Interface substitutions in a minibinder designed against a PqqD family protein

The target is a bacterial protein of the PqqD family, possibly a single domain of it. The site is a set of strands and adjoining loops that displays aliphatic and aromatic side chains, several glycines and a few charged groups.

Target sequence: MARHEDRALPTRVAAAVFKRLPEGGVLFSTETEVYFGVGEVGARIWELLPPAAHTVDEMVAILSAKYHDVTADQIRADVERFLGELLDNGLVAYDPAHPSGGPAIS

Starting sequence of the 90-residue binder: QDIFDKILEYFFRIYGFRNANRRGGGSEFADKFMRIVFKIIAREGMTLKEKIKELKEQMKEMLKEVPDKKEKEFLKELIKEAEKELEKLQ

All structures and outcomes are computed, with each effect judged from a model of the interface and none measured in the laboratory.

In the starting complex, the binder's first helix lies against target Lys19, Leu21, Pro22 and Glu23, and its second helix against target Val26, Phe28, Glu33 and Tyr35. The binder loop between them runs past target Tyr35 to Val38. All substitutions are in the binder, and each design is compared with the parent sequence, the best one up to that point.

Design 1. Phe12Lys, Ala20Leu, Met34Leu and Arg35Ser together give a predicted loss. Binder Phe12 packs against target Leu21, Glu23 and Val38, whereas lysine forms a salt bridge with Glu23 and leaves the two hydrophobic residues. Binder Ser35 trades target Glu33 for Phe28, and Leu34 stays on target Tyr35. New packing by binder Leu20 on target Phe36, Phe82, Glu85 and Leu86 evidently does not compensate. The parent sequence is retained.

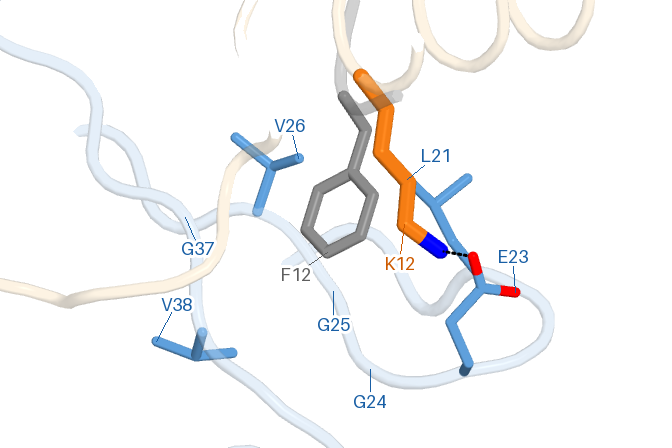
Phe12Lys near target Leu21, Glu23 and Val38, with the old side chain in gray, the new one in orange and target residues in blue. Here and below, any dashes link polar atoms that lie close in one sampled model; the text follows the consensus of the predictions, so the two can differ.

Design 2. Ala30Arg leaves computed binding essentially unchanged. Both side chains only graze target Tyr35 from the second helix, so the added length and charge appear to find no partner. The substitution is not kept.

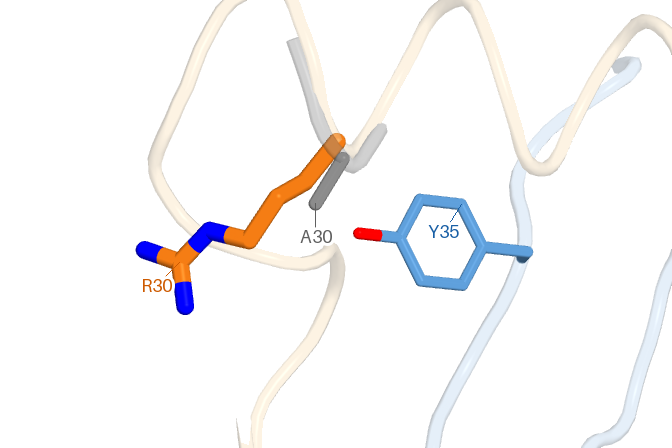
Ala30Arg beside target Tyr35, with the old binder superimposed on the new pose.

Design 3. With Glu9Pro, Asp31Asn and Ile41Thr, predicted binding is much weaker, and the binder cannot be placed reliably. In the parent sequence, Glu9 packs on target Pro22, while Asp31 and Ile41 only brush target Tyr35 and Val17, respectively. Proline lacks a backbone amide hydrogen and may disrupt the first helix, although its effect is not isolated. All three are discarded.

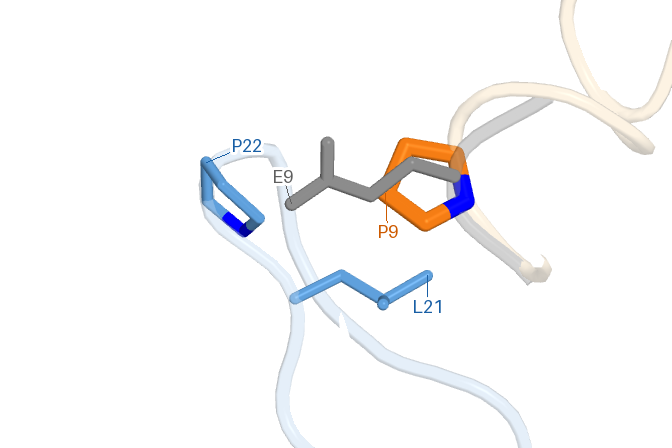
Glu9Pro beside target Leu21 and Pro22.

Design 4. Asp31Glu, Phe38His and Ala42Met produce a large predicted loss, again without a dependable model of the complex. Binder Phe38 normally rests on target Val26, Phe28 and Tyr35, a largely nonpolar surface that may suit histidine poorly. Methionine could also crowd the place where binder Ala42 just reaches target Val17 and Thr30. The parent sequence stands.

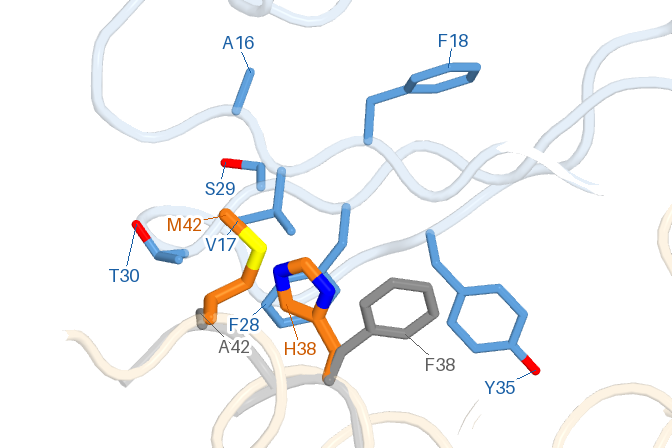
Phe38His and Ala42Met near target Val17, Phe28, Thr30 and Tyr35, with the variant superimposed on the earlier pose.

Design 5. The predicted effect of Lys6Ile is neutral. Neither residue at this first-helix position makes a persistent contact with the target, so the added hydrophobic surface probably goes unused. Lysine is retained.

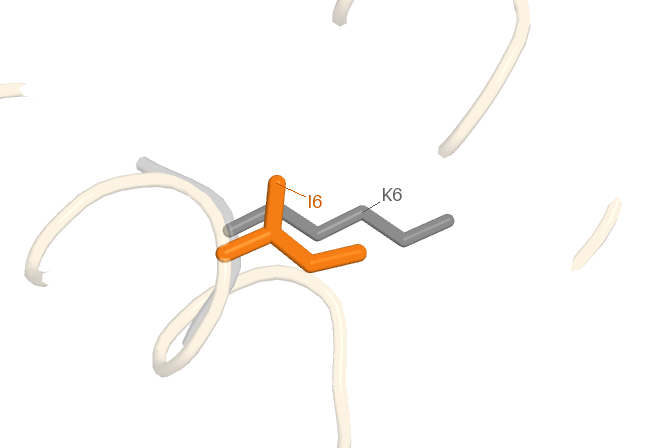
Lys6Ile, with no target residue close enough to be drawn.

Design 6. Phe12Tyr gives a predicted gain. The ring still packs on target Leu21 and Glu23, and in place of packing on Val38 it now reaches target Gly24 and Gly25. Tyrosine also hydrogen-bonds to the backbone of target Glu23 and Val38, which suggests that its hydroxyl uses polar groups unavailable to phenylalanine. Elsewhere, binder Tyr15 engages target Tyr35 and binder Asn21 packs on target Val38, while Glu9 leaves target Pro22. This design becomes the parent sequence.

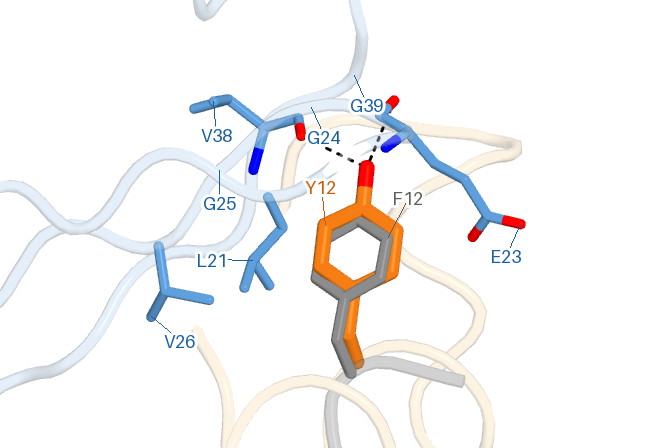
Phe12Tyr among target Leu21, Glu23, Gly24, Gly25 and Val38.

Design 7. Computed binding goes down with Asn21Lys. In the binder loop, Asn21 packs on target Phe36, Val38 and Phe82 and hydrogen-bonds to the backbone of target Gly39. Lysine keeps only Phe36. The backbone hydrogen bond from binder Arg22 to target Gly37 is also lost, as are the contacts of binder Tyr15 with target Tyr35. The short amide may hold the loop in place better than a long, charged chain, and asparagine stays.

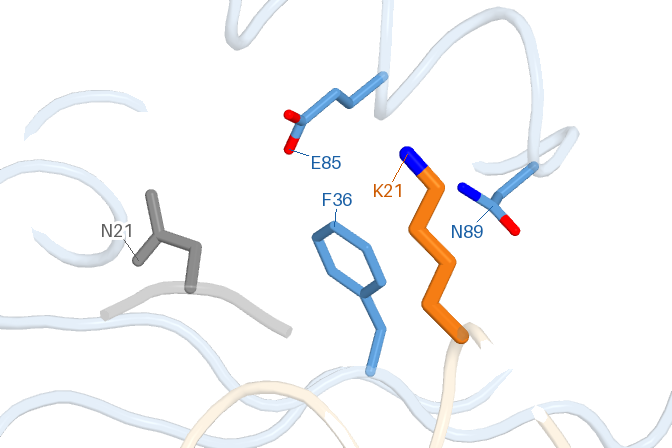
Asn21Lys near target Phe36, Glu85 and Asn89, with the old binder superimposed on the new pose.

Design 8. For Phe17Met, Ala20Gly, Gly26Ile and Phe38Met combined, the predicted effect is positive. Binder Met17 adds target Tyr35 to the existing Gly37 contact, and binder Gly20 forms a backbone hydrogen bond with target Gly37, perhaps helped by glycine's flexibility. Binder Ile26 only grazes target Tyr35, while Met38 preserves the packing on target Val26 and Phe28. Binder Asp31 and Ala42 settle on target Tyr35 and Val17, respectively, and Glu9 regains target Pro22, although Tyr15 leaves target Tyr35. No single substitution can be credited, and all four enter the parent sequence.

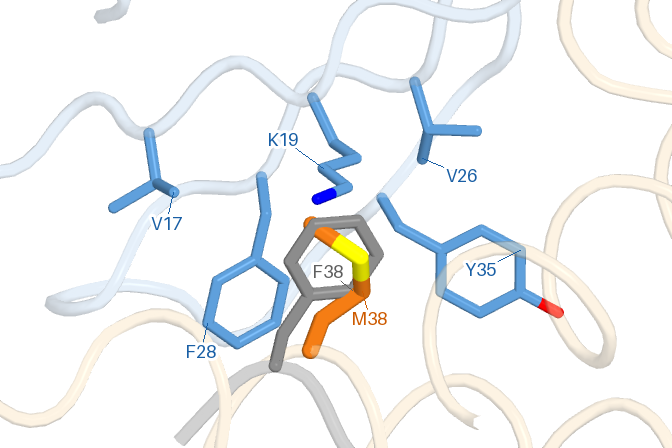
Phe38Met beside target Val17, Lys19, Val26, Phe28 and Tyr35.

Design 9. Glu9Phe, Met17Tyr, Asn21Met and Met38Val make predicted binding far weaker. Binder Phe9 loses target Pro22, Tyr17 no longer packs on target Tyr35 or Gly37, and the shorter Val38 reaches target Phe28 but not Val26. Binder Met21 does extend from target Phe36 to Glu85 and Leu86. Poorer packing across both helices and the loop probably outweighs that addition, and the set is dropped.

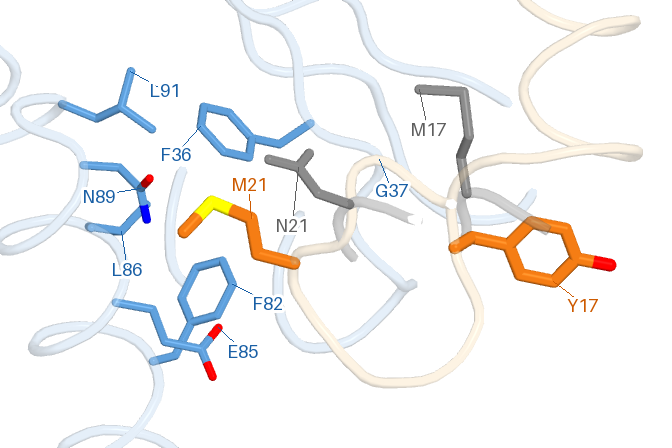
Asn21Met and Met17Tyr near target Phe36, Gly37, Glu85 and Leu86, with the old binder superimposed on the new pose.

Design 10. A large predicted loss follows Asp5Ile, Met17Ile, Arg18Tyr and Asn21Ser. Binder Ile5 packs on target Lys19 and Leu21 but cannot form the salt bridge that aspartate makes with Lys19. In the binder loop, Ile17 shifts from target Tyr35 to Phe36, Tyr18 loses the backbone hydrogen bond to target Gly39, and Ser21 has no lasting contact. Binder Glu9 also approaches the like charge of target Glu23. Any of these may contribute, and the parent sequence is kept.

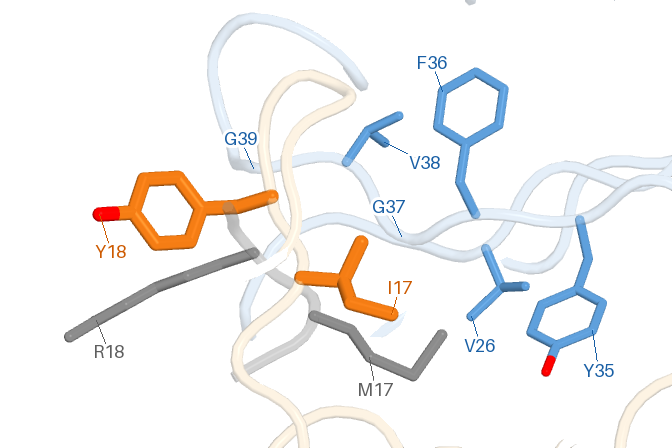
Met17Ile and Arg18Tyr beside target Tyr35, Phe36, Gly37 and Gly39.

Design 11. Tyr12Thr alone has a negative predicted effect. Threonine only brushes target Leu21 and Val26, giving up tyrosine's packing and its hydrogen bonds to the backbone of target Glu23 and Val38. New packing of binder Leu8 on target Val26 does not make up the difference. A hydroxyl seems to need the reach and surface of the ring here, so tyrosine remains.

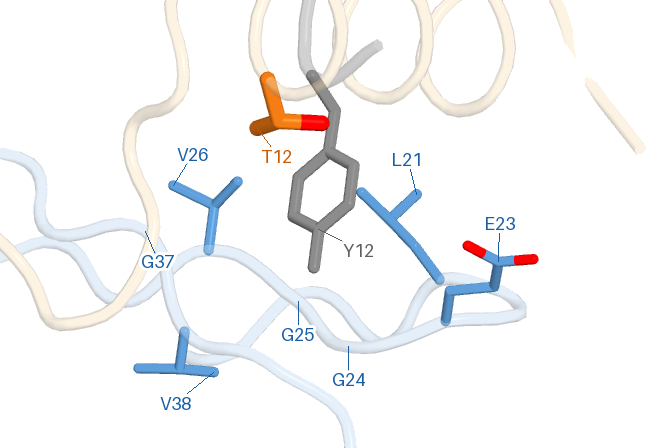
Tyr12Thr near target Leu21, Glu23, Val26 and Val38.

Design 12. Computed binding goes down sharply with Arg13Glu, Met17Phe, Asp31Glu and Met38Arg, and the complex can no longer be modelled with confidence. Binder Arg13 normally forms a salt bridge with target Glu23, which glutamate would be expected to repel. Binder Arg38 would put a charge against target Val26 and Phe28. The other two substitutions alter residues that contact target Tyr35, including the hydrogen-bonding Asp31. None is carried forward.

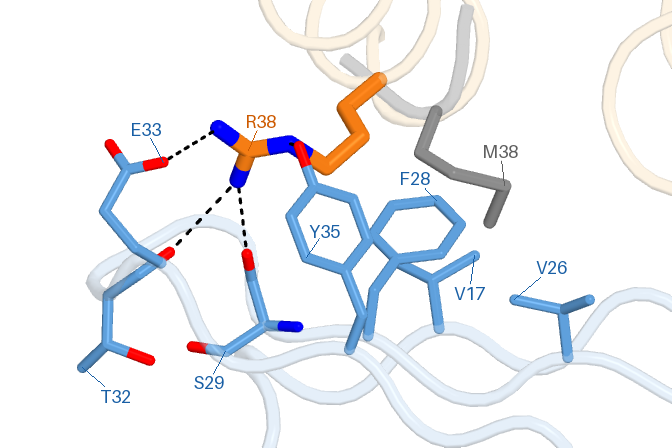
Met38Arg near target Val17, Val26, Phe28 and Tyr35.

Design 13. Arg18Leu, Ile26Glu and Met38Phe have a strongly negative predicted effect. Binder Leu18 loses the backbone hydrogen bond to target Gly39, and Glu26 makes no stable contact. Binder Phe38 packs on target Val17, Val26 and Phe28, but binder Asp31, Lys39 and Ala42 lose their packing on target Tyr35, Phe28 and Val17, respectively. Because earlier parent sequences accommodate Phe38, the ring cannot simply be blamed, and a disturbed loop is also plausible. The parent sequence is unchanged.

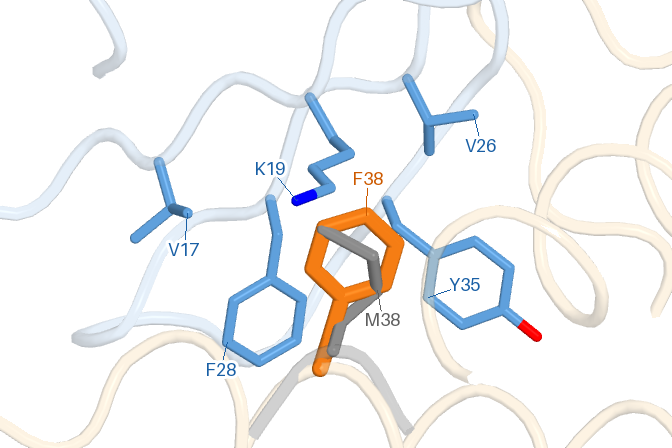
Met38Phe against target Val17, Val26 and Phe28.

Design 14. With Glu9Gln, Arg18Lys and Met34Ile, predicted binding is stronger. Each new residue keeps its predecessor's contact: Gln9 with target Pro22, Lys18 with the backbone of target Gly39, and Ile34 with target Tyr35. Binder Arg13 gains packing on target Glu23 and binder Asn21 packs on and hydrogen-bonds to target Tyr35, while Ala42 loses target Phe28. Removing a negative charge near target Glu23 may help, but the contacts do not single out a cause. This design is the new parent sequence.

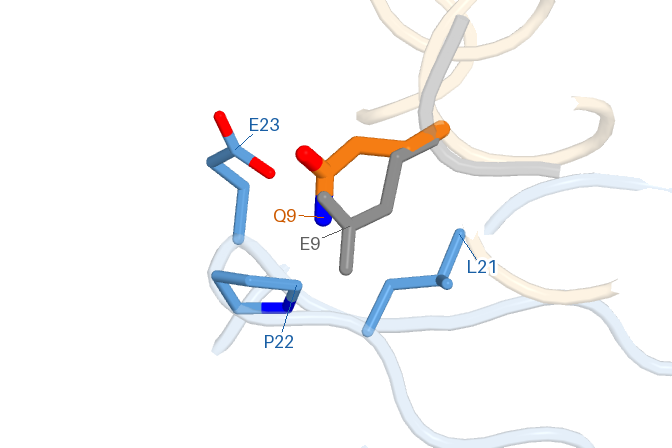
Glu9Gln beside target Leu21, Pro22 and Glu23.

Design 15. Met17Phe, Lys18Arg and Ile34Met, each restoring a starting residue, bring a predicted loss. Binder Phe17 keeps its packing and adds a backbone hydrogen bond to target Gly37, and Met34 stays on target Tyr35. However, binder Arg18 loses the bond to target Gly39, Asn21 leaves target Phe36, and binder Met38 and Ile41 leave target Lys19. Arginine makes the Gly39 bond in an earlier parent sequence, so its loss probably depends on the surrounding residues. The reversions are rejected.

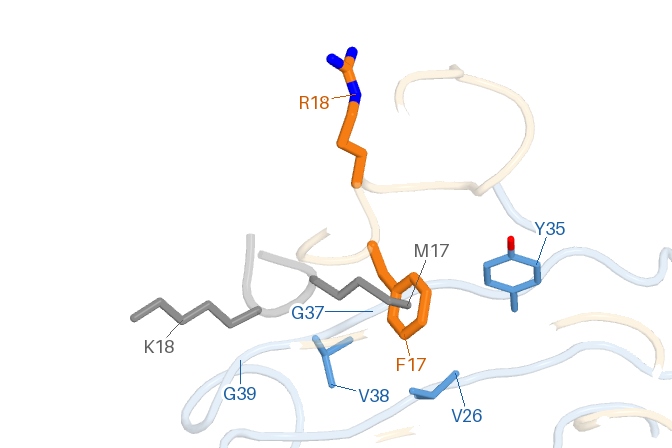
Met17Phe and Lys18Arg beside target Tyr35, Gly37 and Gly39.

Design 16. Predicted binding is much weaker with Tyr12Gln, Met17Asn, Asp31Leu and Ile34Trp, and no reliable placement emerges. The design removes the binder's ring from target Leu21 and Glu23 and alters positions 17, 31 and 34, which all contact target Tyr35. Leucine cannot supply aspartate's hydrogen bond, and tryptophan may be too bulky, but these effects cannot be separated. The parent sequence is retained.

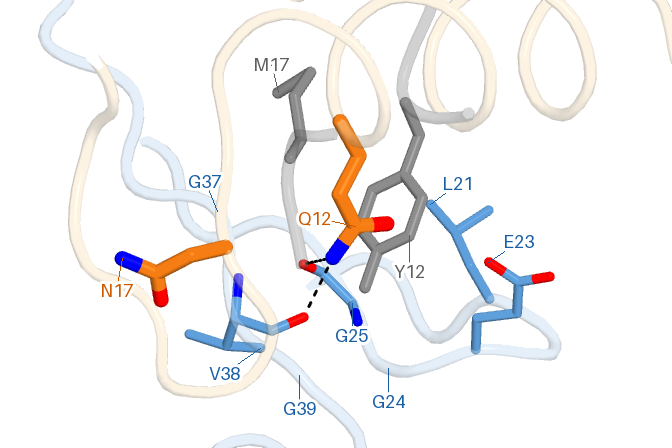
Tyr12Gln and Met17Asn near target Leu21, Glu23, Gly37 and Val38.

Design 14 is the best overall, with a confidently modelled interface and much stronger predicted binding than the start. It carries Glu9Gln, Phe12Tyr, Phe17Met, Arg18Lys, Ala20Gly, Gly26Ile, Met34Ile and Phe38Met.

Final sequence: QDIFDKILQYFYRIYGMKNGNRRGGISEFADKFIRIVMKIIAREGMTLKEKIKELKEQMKEMLKEVPDKKEKEFLKELIKEAEKELEKLQ

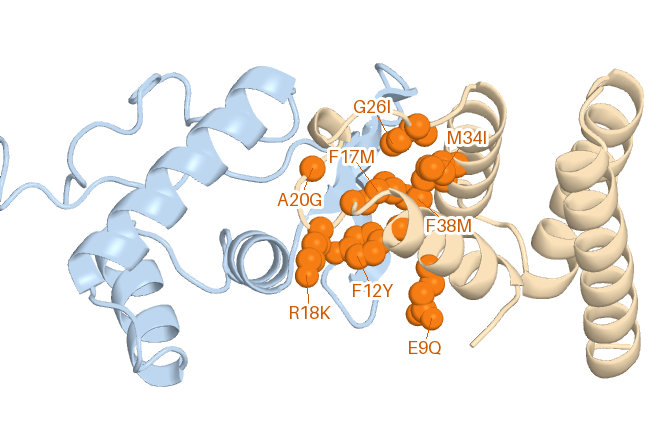
The final complex, with the target in pale blue, the binder in pale orange and side chains that differ from the start as orange spheres.

The predictions most clearly favor tyrosine at binder position 12, where a ring packs on target Leu21 and a hydroxyl can reach the target backbone. They also favor asparagine over lysine at binder position 21, beside target Phe36. Both preferences rest on single substitutions, whereas the changes tested alone at positions 6 and 30 have no clear effect.

The remaining preferences are inferred from contacts and combined substitutions. On the first helix, the models favor Asp5 and Arg13 opposite the complementary charges of target Lys19 and Glu23, with Leu8 on target Leu21 and Gln9 on target Pro22. In the loop, they favor Met17, Lys18 and Gly20, a combination that follows the target backbone from Tyr35 to Gly39. On the second helix, they favor Asp31 and Ile34 against target Tyr35, a sizeable nonpolar residue such as Met38 on target Val26 and Phe28, Lys39 opposite target Glu33, and a small Ala42 on target Val17.

The predictions argue against a small side chain at binder position 12 and, more tentatively, against proline in the first helix, an acid facing target Glu23, hydrophobic replacements at position 18, and short or polar residues at position 38. Replacing binder Asp31 also calls for caution: every design that does so loses a reliable placement, although that change is never tested alone.